The target was thiamine-phosphate pyrophosphorylase from Lishizhenia, an enzyme of thiamine synthesis, or possibly one domain of it. The site combined a largely polar loop with a neighbouring helix rich in charged residues. The binder was a nanobody, numbered here sequentially rather than by an antibody scheme.

Target sequence: MLILFTPEQDHPQEMEIVCALFEAGLERLHLRKPGANKEVYKAYLEALPSKYCNKVYLHQHHDLKAHFPEIKLHQRNQDLPNENFKAQTTGAHSIDEALEKLEHFEEVYLSPVFPSISKPGYESRETLSIAYLAAEKRSKIIALGGISSTTIEQAKSLGYQHFALLGTVWKAEDPLEIFRQLQMLV

Starting nanobody: QVKLEESGGGLVQAGRSLRLSCAASEHLSSSYNMGWFRQAPGKERESVAVISWGGDDTSYADSVKGRFTISRDNAKKTLYLQMNSLKPEDTAVYYCAAGSIWKRSKLSWGQGTQVTVSS

Backbone model:
Amino acid sequence: MLILFTPEQDHPQEMEIVCALFEAGLERLHLRKPGANKEVYKAYLEALPSKYCNKVYLHQHHDLKAHFPEIKLHQRNQDLPNENFKAQTTGAHSIDEALEKLEHFEEVYLSPVFPSISKPGYESRETLSIAYLAAEKRSKIIALGGISSTTIEQAKSLGYQHFALLGTVWKAEDPLEIFRQLQMLV
Amino acid sequence: QVKLEESGGGLVQAGRSLRLSCAASEHLSSSYNMGWFRQAPGKERESVAVISWGGDDTSYADSVKGRFTISRDNAKKTLYLQMNSLKPEDTAVYYCAAGSIWKRSKLSWGQGTQVTVSS
Repeated sequence: MLILFTPEQDHPQEMEIVCALFEAGLERLHLRKPGANKEVYKAYLEALPSKYCNKVYLHQHHDLKAHFPEIKLHQRNQDLPNENFKAQTTGAHSIDEALEKLEHFEEVYLSPVFPSISKPGYESRETLSIAYLAAEKRSKIIALGGISSTTIEQAKSLGYQHFALLGTVWKAEDPLEIFRQLQMLV
Repeated sequence: QVKLEESGGGLVQAGRSLRLSCAASEHLSSSYNMGWFRQAPGKERESVAVISWGGDDTSYADSVKGRFTISRDNAKKTLYLQMNSLKPEDTAVYYCAAGSIWKRSKLSWGQGTQVTVSS
């Protein structure tokens, strides 16, 4: 499964690209606009064709689910629990954390699978191989961080079946072409 | 239930800094996130900043971005809020909160510490 996160910087063709990727077989969109107010998120959901709303996971302003009942919810790794809205997914930075969270969430995004080499502490980071886990557990863990056409085969060898995309899509000259290439590799 | 105790509040001039601390009564497991909230008179309690157990993931209210920094020291069981460039609008009771990430249950709250920013 290929999953897309919305870009950290606004993209001038963002909605066109998102819709084109859904038509090409994108299975999930994570709507994540850090620090944006509720009206930004609401406008995004209003602009999206309603047939795709059941493929959207909302990161902030979870009360918008009352207006868009088909959307799903993501609890950010730093979030405190929301007593009114249950999230289906969350993030984790270690395998032990991910396994613990799978007791309470449907799926967990494990990151960074491919951390930046230039970041402090890169050499001390745990290798996030899930290949030793039972297939049931592996099917609920999604690879996030550094997923590209050059790393996705390595992510598969680490035991991942599901891959979250961000910079690879949004920095590409042709997002649809890179997405189709990644589809052939999954 | 974890007991939380805030400290470091007080009266401070606009433009100055203040550091809040929150002591937890026991070590929190990796399932607990923490945050700072505030409530000004006549307003609803609002989130100021939140931080993951490992400290790698944080987020801030727009009104405090670039001025406030959340951090935690799990060995000392302490949460911090460094508040720089304080404004009169930052006047509020500041609450520490902690919650287990896997249930829709109530948060553990501290008693609050008053921060008053004079112009």

Nothing here was measured: structures and binding outcomes alike were computed.

At the start, the nanobody's Asn33 and CDR2 held the target loop around Asn77 and Gln78, while its Phe37, Val50 and Leu107 covered target Leu80. Its Ser30, Ile101 and Trp102 met the helix at target Glu100, Lys101 and His104. Each candidate was compared with the parent, the best design up to that point. Swaps always refer to the nanobody.

## Candidate 1: positions 100 and 101

In the Ser100→Arg + Ile101→Leu variant, predicted recognition was poorer than in the parent. In CDR3, Ser100 had grazed target Pro81, while Ile101 lay against target Lys101 and hydrogen-bonded through its backbone to Gln75. The variant could not be placed reliably, so neither swap could be singled out.

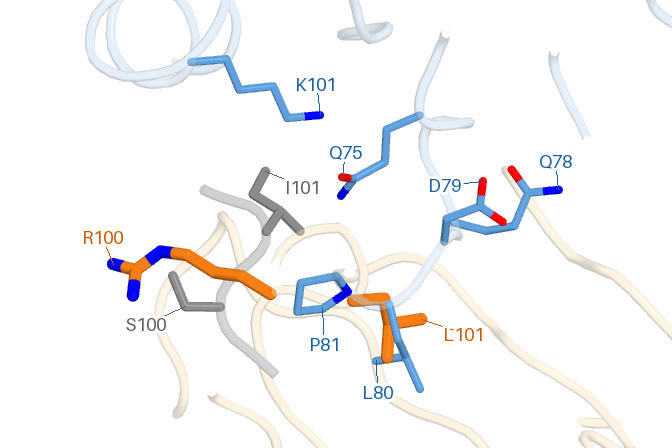
Ser100→Arg + Ile101→Leu laid onto the parent's pose near target Gln75, Pro81 and Lys101, with old side chains gray, new ones orange and target residues blue. Each close-up shows one of several predicted models, with close polar atoms joined by dashes; only those that persist from model to model count as bonds in the text.

## Candidate 2: position 50

Edited by Val50→His, the binder was expected to bind less strongly. This CDR2 valine had rested on target Gln78 and Leu80, and no dependable pose emerged with histidine. A larger, polar ring probably suited that leucine patch poorly.

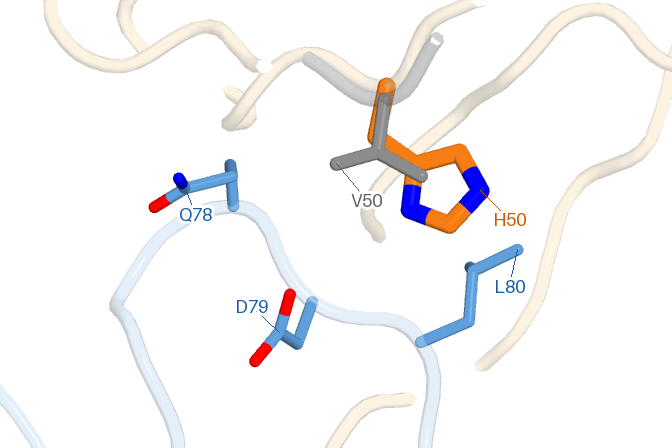
Val50→His beside target Gln78, Asp79 and Leu80.

## Candidate 3: positions 105 and 107

With Ser105→Pro + Leu107→Val, the complex was predicted to be more stable. These CDR3 positions hardly explained it: proline lost serine's light touch on target Pro81 and Glu83, and valine only brushed Leu80 and Pro81, where leucine had packed. Elsewhere, binder Ile101 traded target Lys101 for Pro81, and binder Ser59 settled against Gln78. Proline may have stiffened the loop, though the swaps were not separated. Both were carried forward.

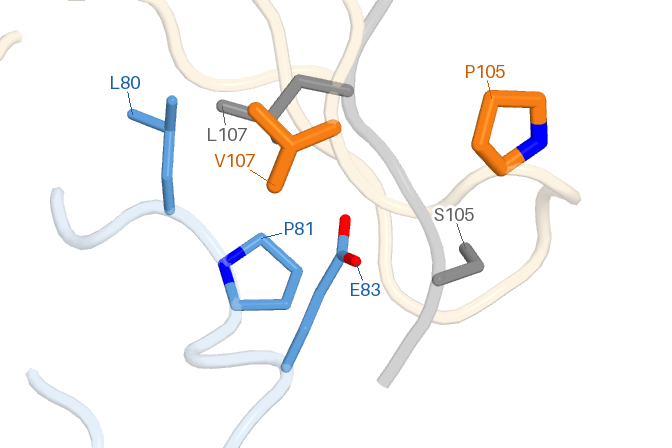
Ser105→Pro + Leu107→Val near target Leu80, Pro81 and Glu83.

## Candidate 4: positions 57 and 102

For Asp57→Leu + Trp102→Tyr, computed recognition fell far below the parent's. Asp57 in CDR2 had hydrogen-bonded to target His93, and Trp102 in CDR3 had spread over target Glu100, Lys101 and His104. Leucine's side chain cannot hydrogen-bond and tyrosine offers a smaller ring, but without a trustworthy pose the cause stayed open.

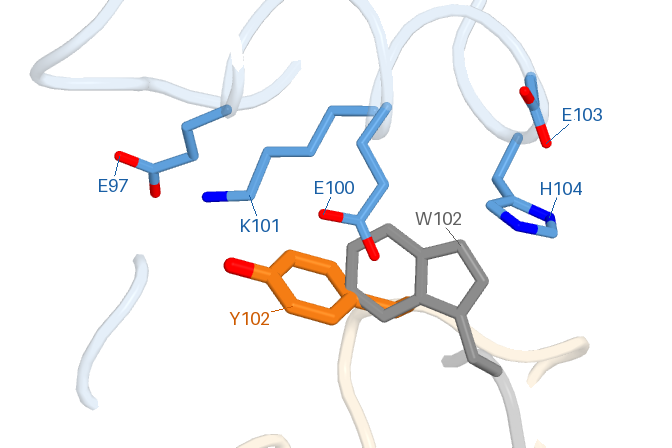
Trp102→Tyr beside target Glu100, Lys101 and His104.

## Candidate 5: position 57

Given Asp57→Pro alone, the binder was predicted to bind far less strongly. Proline kept neither the aspartate's bond to target His93 nor its packing on Asn77 and Gln78. The pose shifted, and binder Val50 and Ser52 came off Gln78, suggesting that the aspartate had helped seat CDR2.

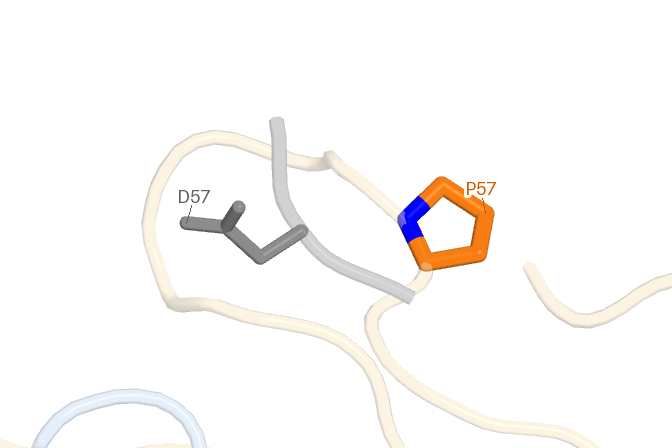
Asp57→Pro, with the old binder laid onto the new pose.

## Candidate 6: position 33

With Asn33→Leu, the modelled complex was much less stable. This CDR1 asparagine had hydrogen-bonded to the backbone of target Asn77, Gln78 and Asp79. Leucine is similar in size but lacks the amide, and the variant found no convincing pose, probably because those backbone groups needed a polar partner.

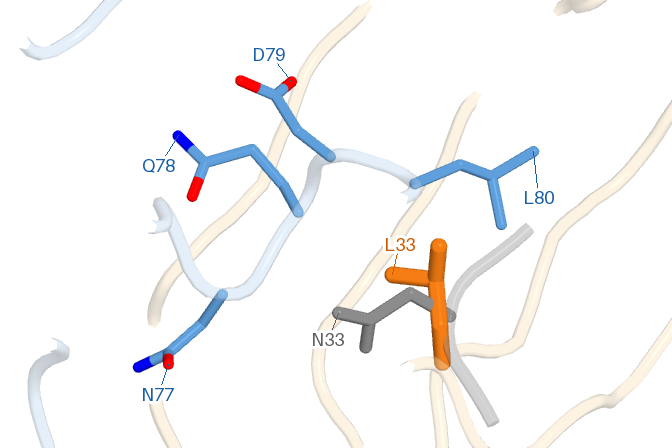
Asn33→Leu beside target Asn77, Gln78 and Asp79.

## Candidate 7: position 102

In the Trp102→Arg variant, predicted recognition was greatly improved. Arginine gave up tryptophan's packing on target Glu100 and Lys101 and its hydrogen bond to His104, but still lay against His104, while its backbone bonded to target Lys86. Binder Asp56 and Asp57 gained packing on target His93, and binder Ile101 on Gln75. A long, flexible side chain may have let the whole interface settle better. This became the parent.

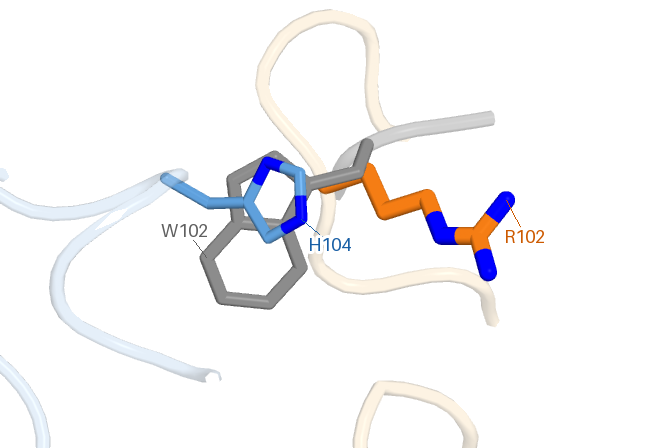
Trp102→Arg near target His104, with the old binder laid onto the new pose.

## Candidate 8: position 105

Edited by Pro105→His, the binder was expected to bind much more weakly. In this parent the proline packed on target Pro81 and Glu83, whereas histidine made no lasting contact, and binder Ile101 left Gln75 and Pro81. A new salt bridge from binder Arg102 to target Glu100 did not compensate.

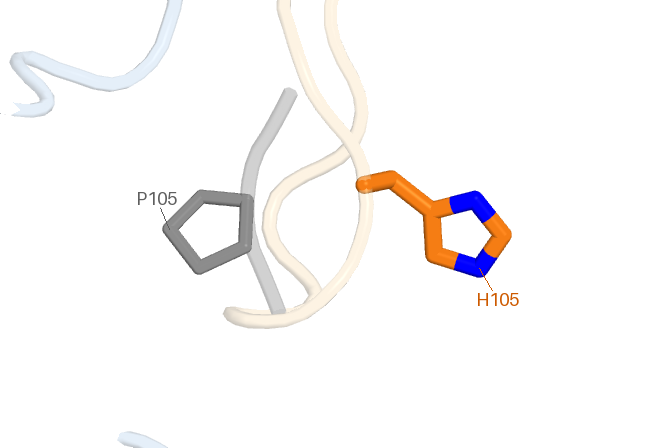
Pro105→His, with the old binder laid onto the new pose.

## Candidate 9: positions 56 and 97

With Asp56→Gln + Ala97→Tyr, the complex was computed to be far less stable. Asp56 in CDR2 had leaned on target His93, and Ala97, at the base of CDR3, had just reached target Leu80. No reliable pose was found. Tyrosine may have been too bulky there, though it was never tried alone.

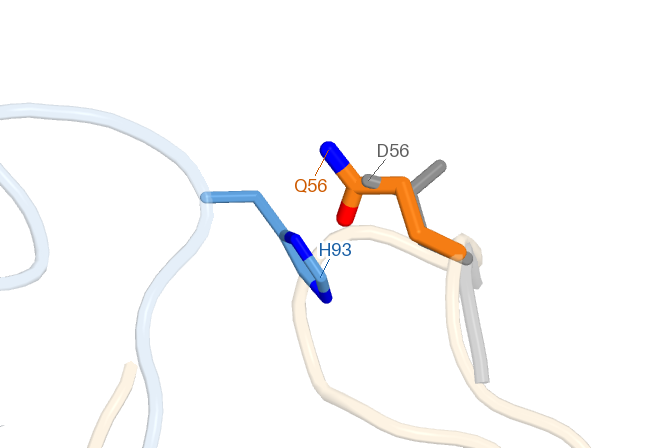
Asp56→Gln beside target His93.

## Candidate 10: position 56

In the Asp56→Tyr variant, predicted recognition roughly equalled that of the parent, which was retained. Tyrosine packed on target His93 as aspartate had, so neither the charge nor an aromatic ring seemed to matter much here.

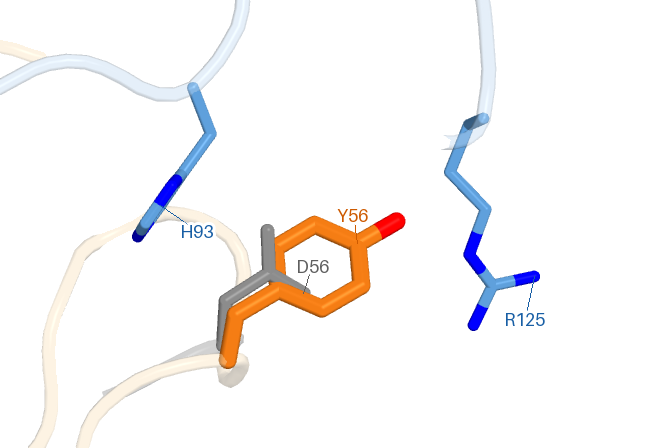
Asp56→Tyr near target His93 and Arg125.

## Candidate 11: position 102

Given Arg102→Asn, the binder was predicted to bind less strongly. Asparagine still touched target His104, but the backbone bond to Lys86 disappeared, as did the packing of binder Asp56 on His93 and binder Ile101 on Pro81. Any residue has that backbone, so arginine's length or charge presumably helped position the loop.

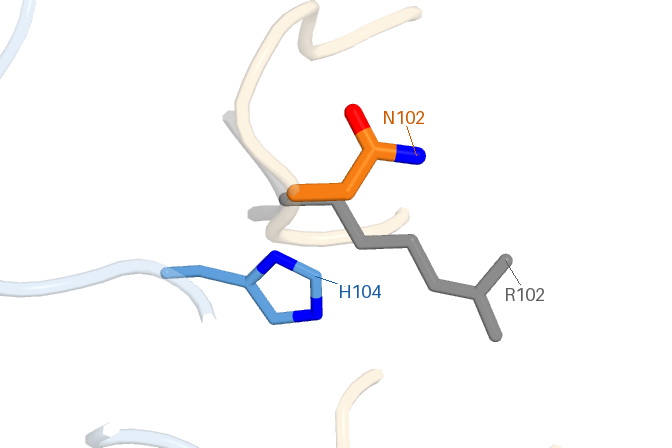
Arg102→Asn beside target His104.

## Candidate 12: position 105

With Pro105→Val, the modelled complex was far less stable. Valine lost proline's packing on target Pro81 and only skimmed Glu83, while binder Val107 also left Pro81. As with histidine, binder Arg102 paired with target Glu100 to no net benefit. A small hydrophobic residue was apparently not enough, pointing to proline's ring and backbone constraint.

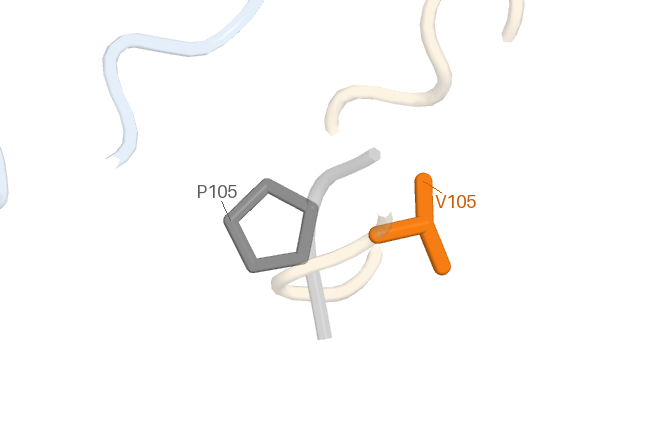
Pro105→Val, with the old binder laid onto the new pose.

## Candidate 13: positions 52 and 59

For Ser52→Thr + Ser59→Arg, both in CDR2, computed recognition was far poorer. Threonine kept serine's contact with target Asn77 but lost Gln78. Arginine exchanged a hydrogen bond to Gln78 for packing and formed a salt bridge with target Asp79, yet came close to the like charge of target Arg76. Binder Asn33 also lost packing on the loop. Repulsion, crowding or both could have been responsible.

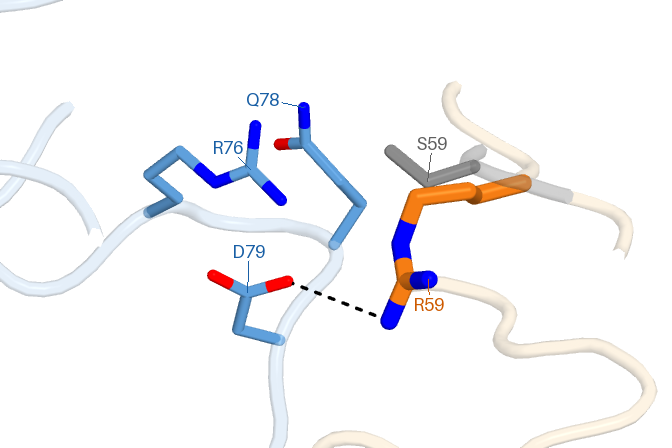
Ser59→Arg among target Arg76, Gln78 and Asp79.

## Candidate 14: position 57

Edited by Asp57→His, the binder was expected to bind far less strongly. Histidine preserved the packing on target Asn77, Gln78 and His93 and the bond to His93, but lost the bond to Asn77. Binder Asn33 and Asp56 also shed packing contacts. The spot seemed to call for a compact carboxylate rather than just any polar group.

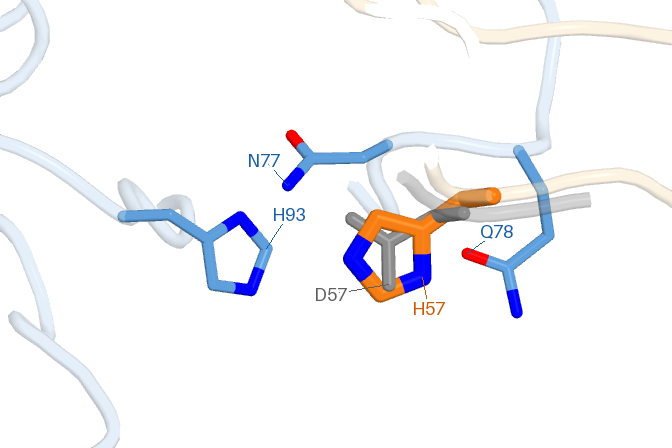
Asp57→His among target Asn77, Gln78 and His93.

## Candidate 15: positions 99 and 100

With Gly99→Phe + Ser100→Val, the complex was predicted to be much less stable. These small CDR3 residues had sat lightly against target Pro81, with the glycine also near Leu80. The variant had no credible pose; added bulk or lost glycine flexibility may have disturbed the fit.

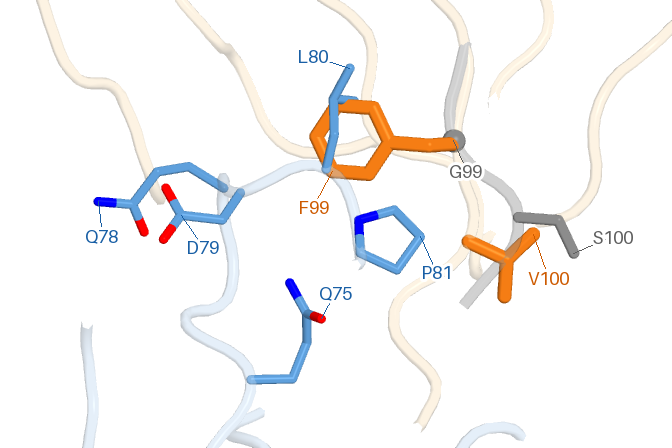
Gly99→Phe + Ser100→Val laid onto the parent's pose near target Asp79, Leu80 and Pro81.

## Candidate 16: position 56

In the Asp56→Ala variant, predicted recognition was about unchanged, and the parent stayed. Alanine scarcely reached target His93, and binder Asp57 lost its packing there too. Together with the tyrosine result, this marked position 56 as tolerant.

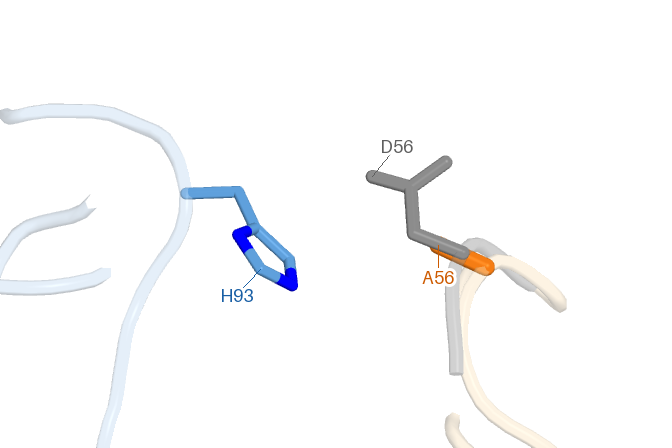
Asp56→Ala beside target His93.

## Candidate 17: positions 30 and 59

Given Ser30→Tyr + Ser59→Val, the binder was predicted to bind more strongly. In CDR1, Ser30 had hydrogen-bonded to target Glu100; tyrosine bonded to it through the backbone and lay across Asp96, Glu97 and Glu100, while binder Ser31 added another bond to Glu100. Valine replaced serine's hydrogen bond to target Gln78 with packing. Broader coverage of the helix plausibly helped, but neither swap was isolated. Both were kept.

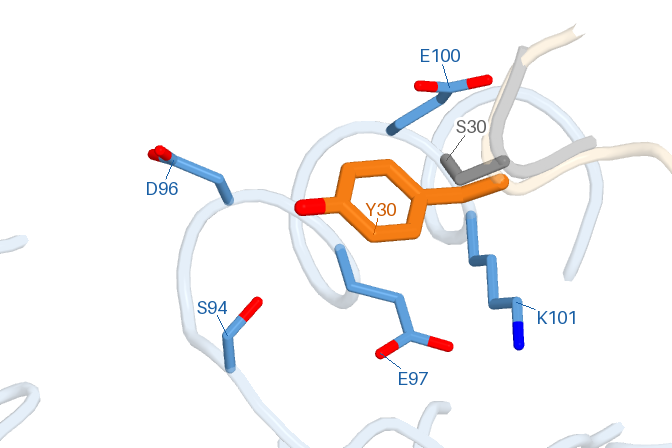
Ser30→Tyr beside target Asp96, Glu97 and Glu100.

## The resulting design

Candidate 17 was the best overall, carrying Ser30→Tyr + Ser59→Val + Trp102→Arg + Ser105→Pro + Leu107→Val. It was predicted to bind far better than the start, with a confidently modelled interface.

Final nanobody: QVKLEESGGGLVQAGRSLRLSCAASEHLSYSYNMGWFRQAPGKERESVAVISWGGDDTVYADSVKGRFTISRDNAKKTLYLQMNSLKPEDTAVYYCAAGSIRKRPKVSWGQGTQVTVSS

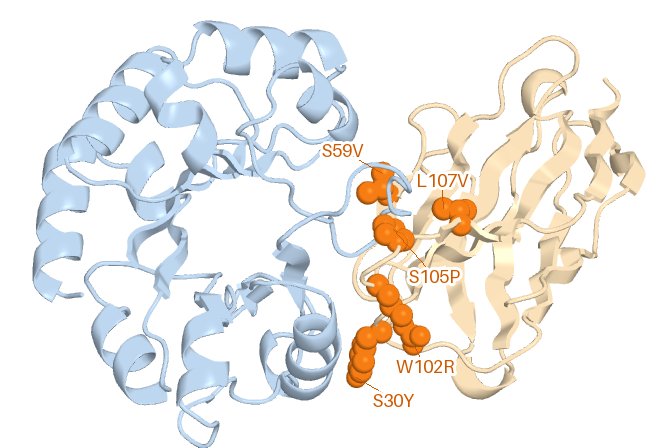
The whole final complex, target pale blue and binder pale orange, with side chains that differ from the start as orange spheres.

## What the target wanted

The predictions favored precise polar partners for the target's Asn77–Asp79 loop and His93: an asparagine at binder position 33 and an aspartate at 57. They favored hydrophobic cover on Gln78, Leu80 and Pro81, supplied by binder Phe37, Val50, Val59, Ile101 and Val107, with proline at 105 against Pro81 and Glu83. Along the helix, they favored arginine at binder position 102 beside target His104, and CDR1 hydrogen bonds to Glu100, accompanied by tyrosine at 30. Binder position 56 was permissive.

The models argued against replacing binder Asn33, Asp57 or Pro105, and against histidine at 50. Less certainly, since those swaps came in pairs, they discouraged bulk at binder positions 97, 99 and 100 and positive charge near target Arg76. A new salt bridge was no guarantee of predicted improvement when the surrounding packing was lost.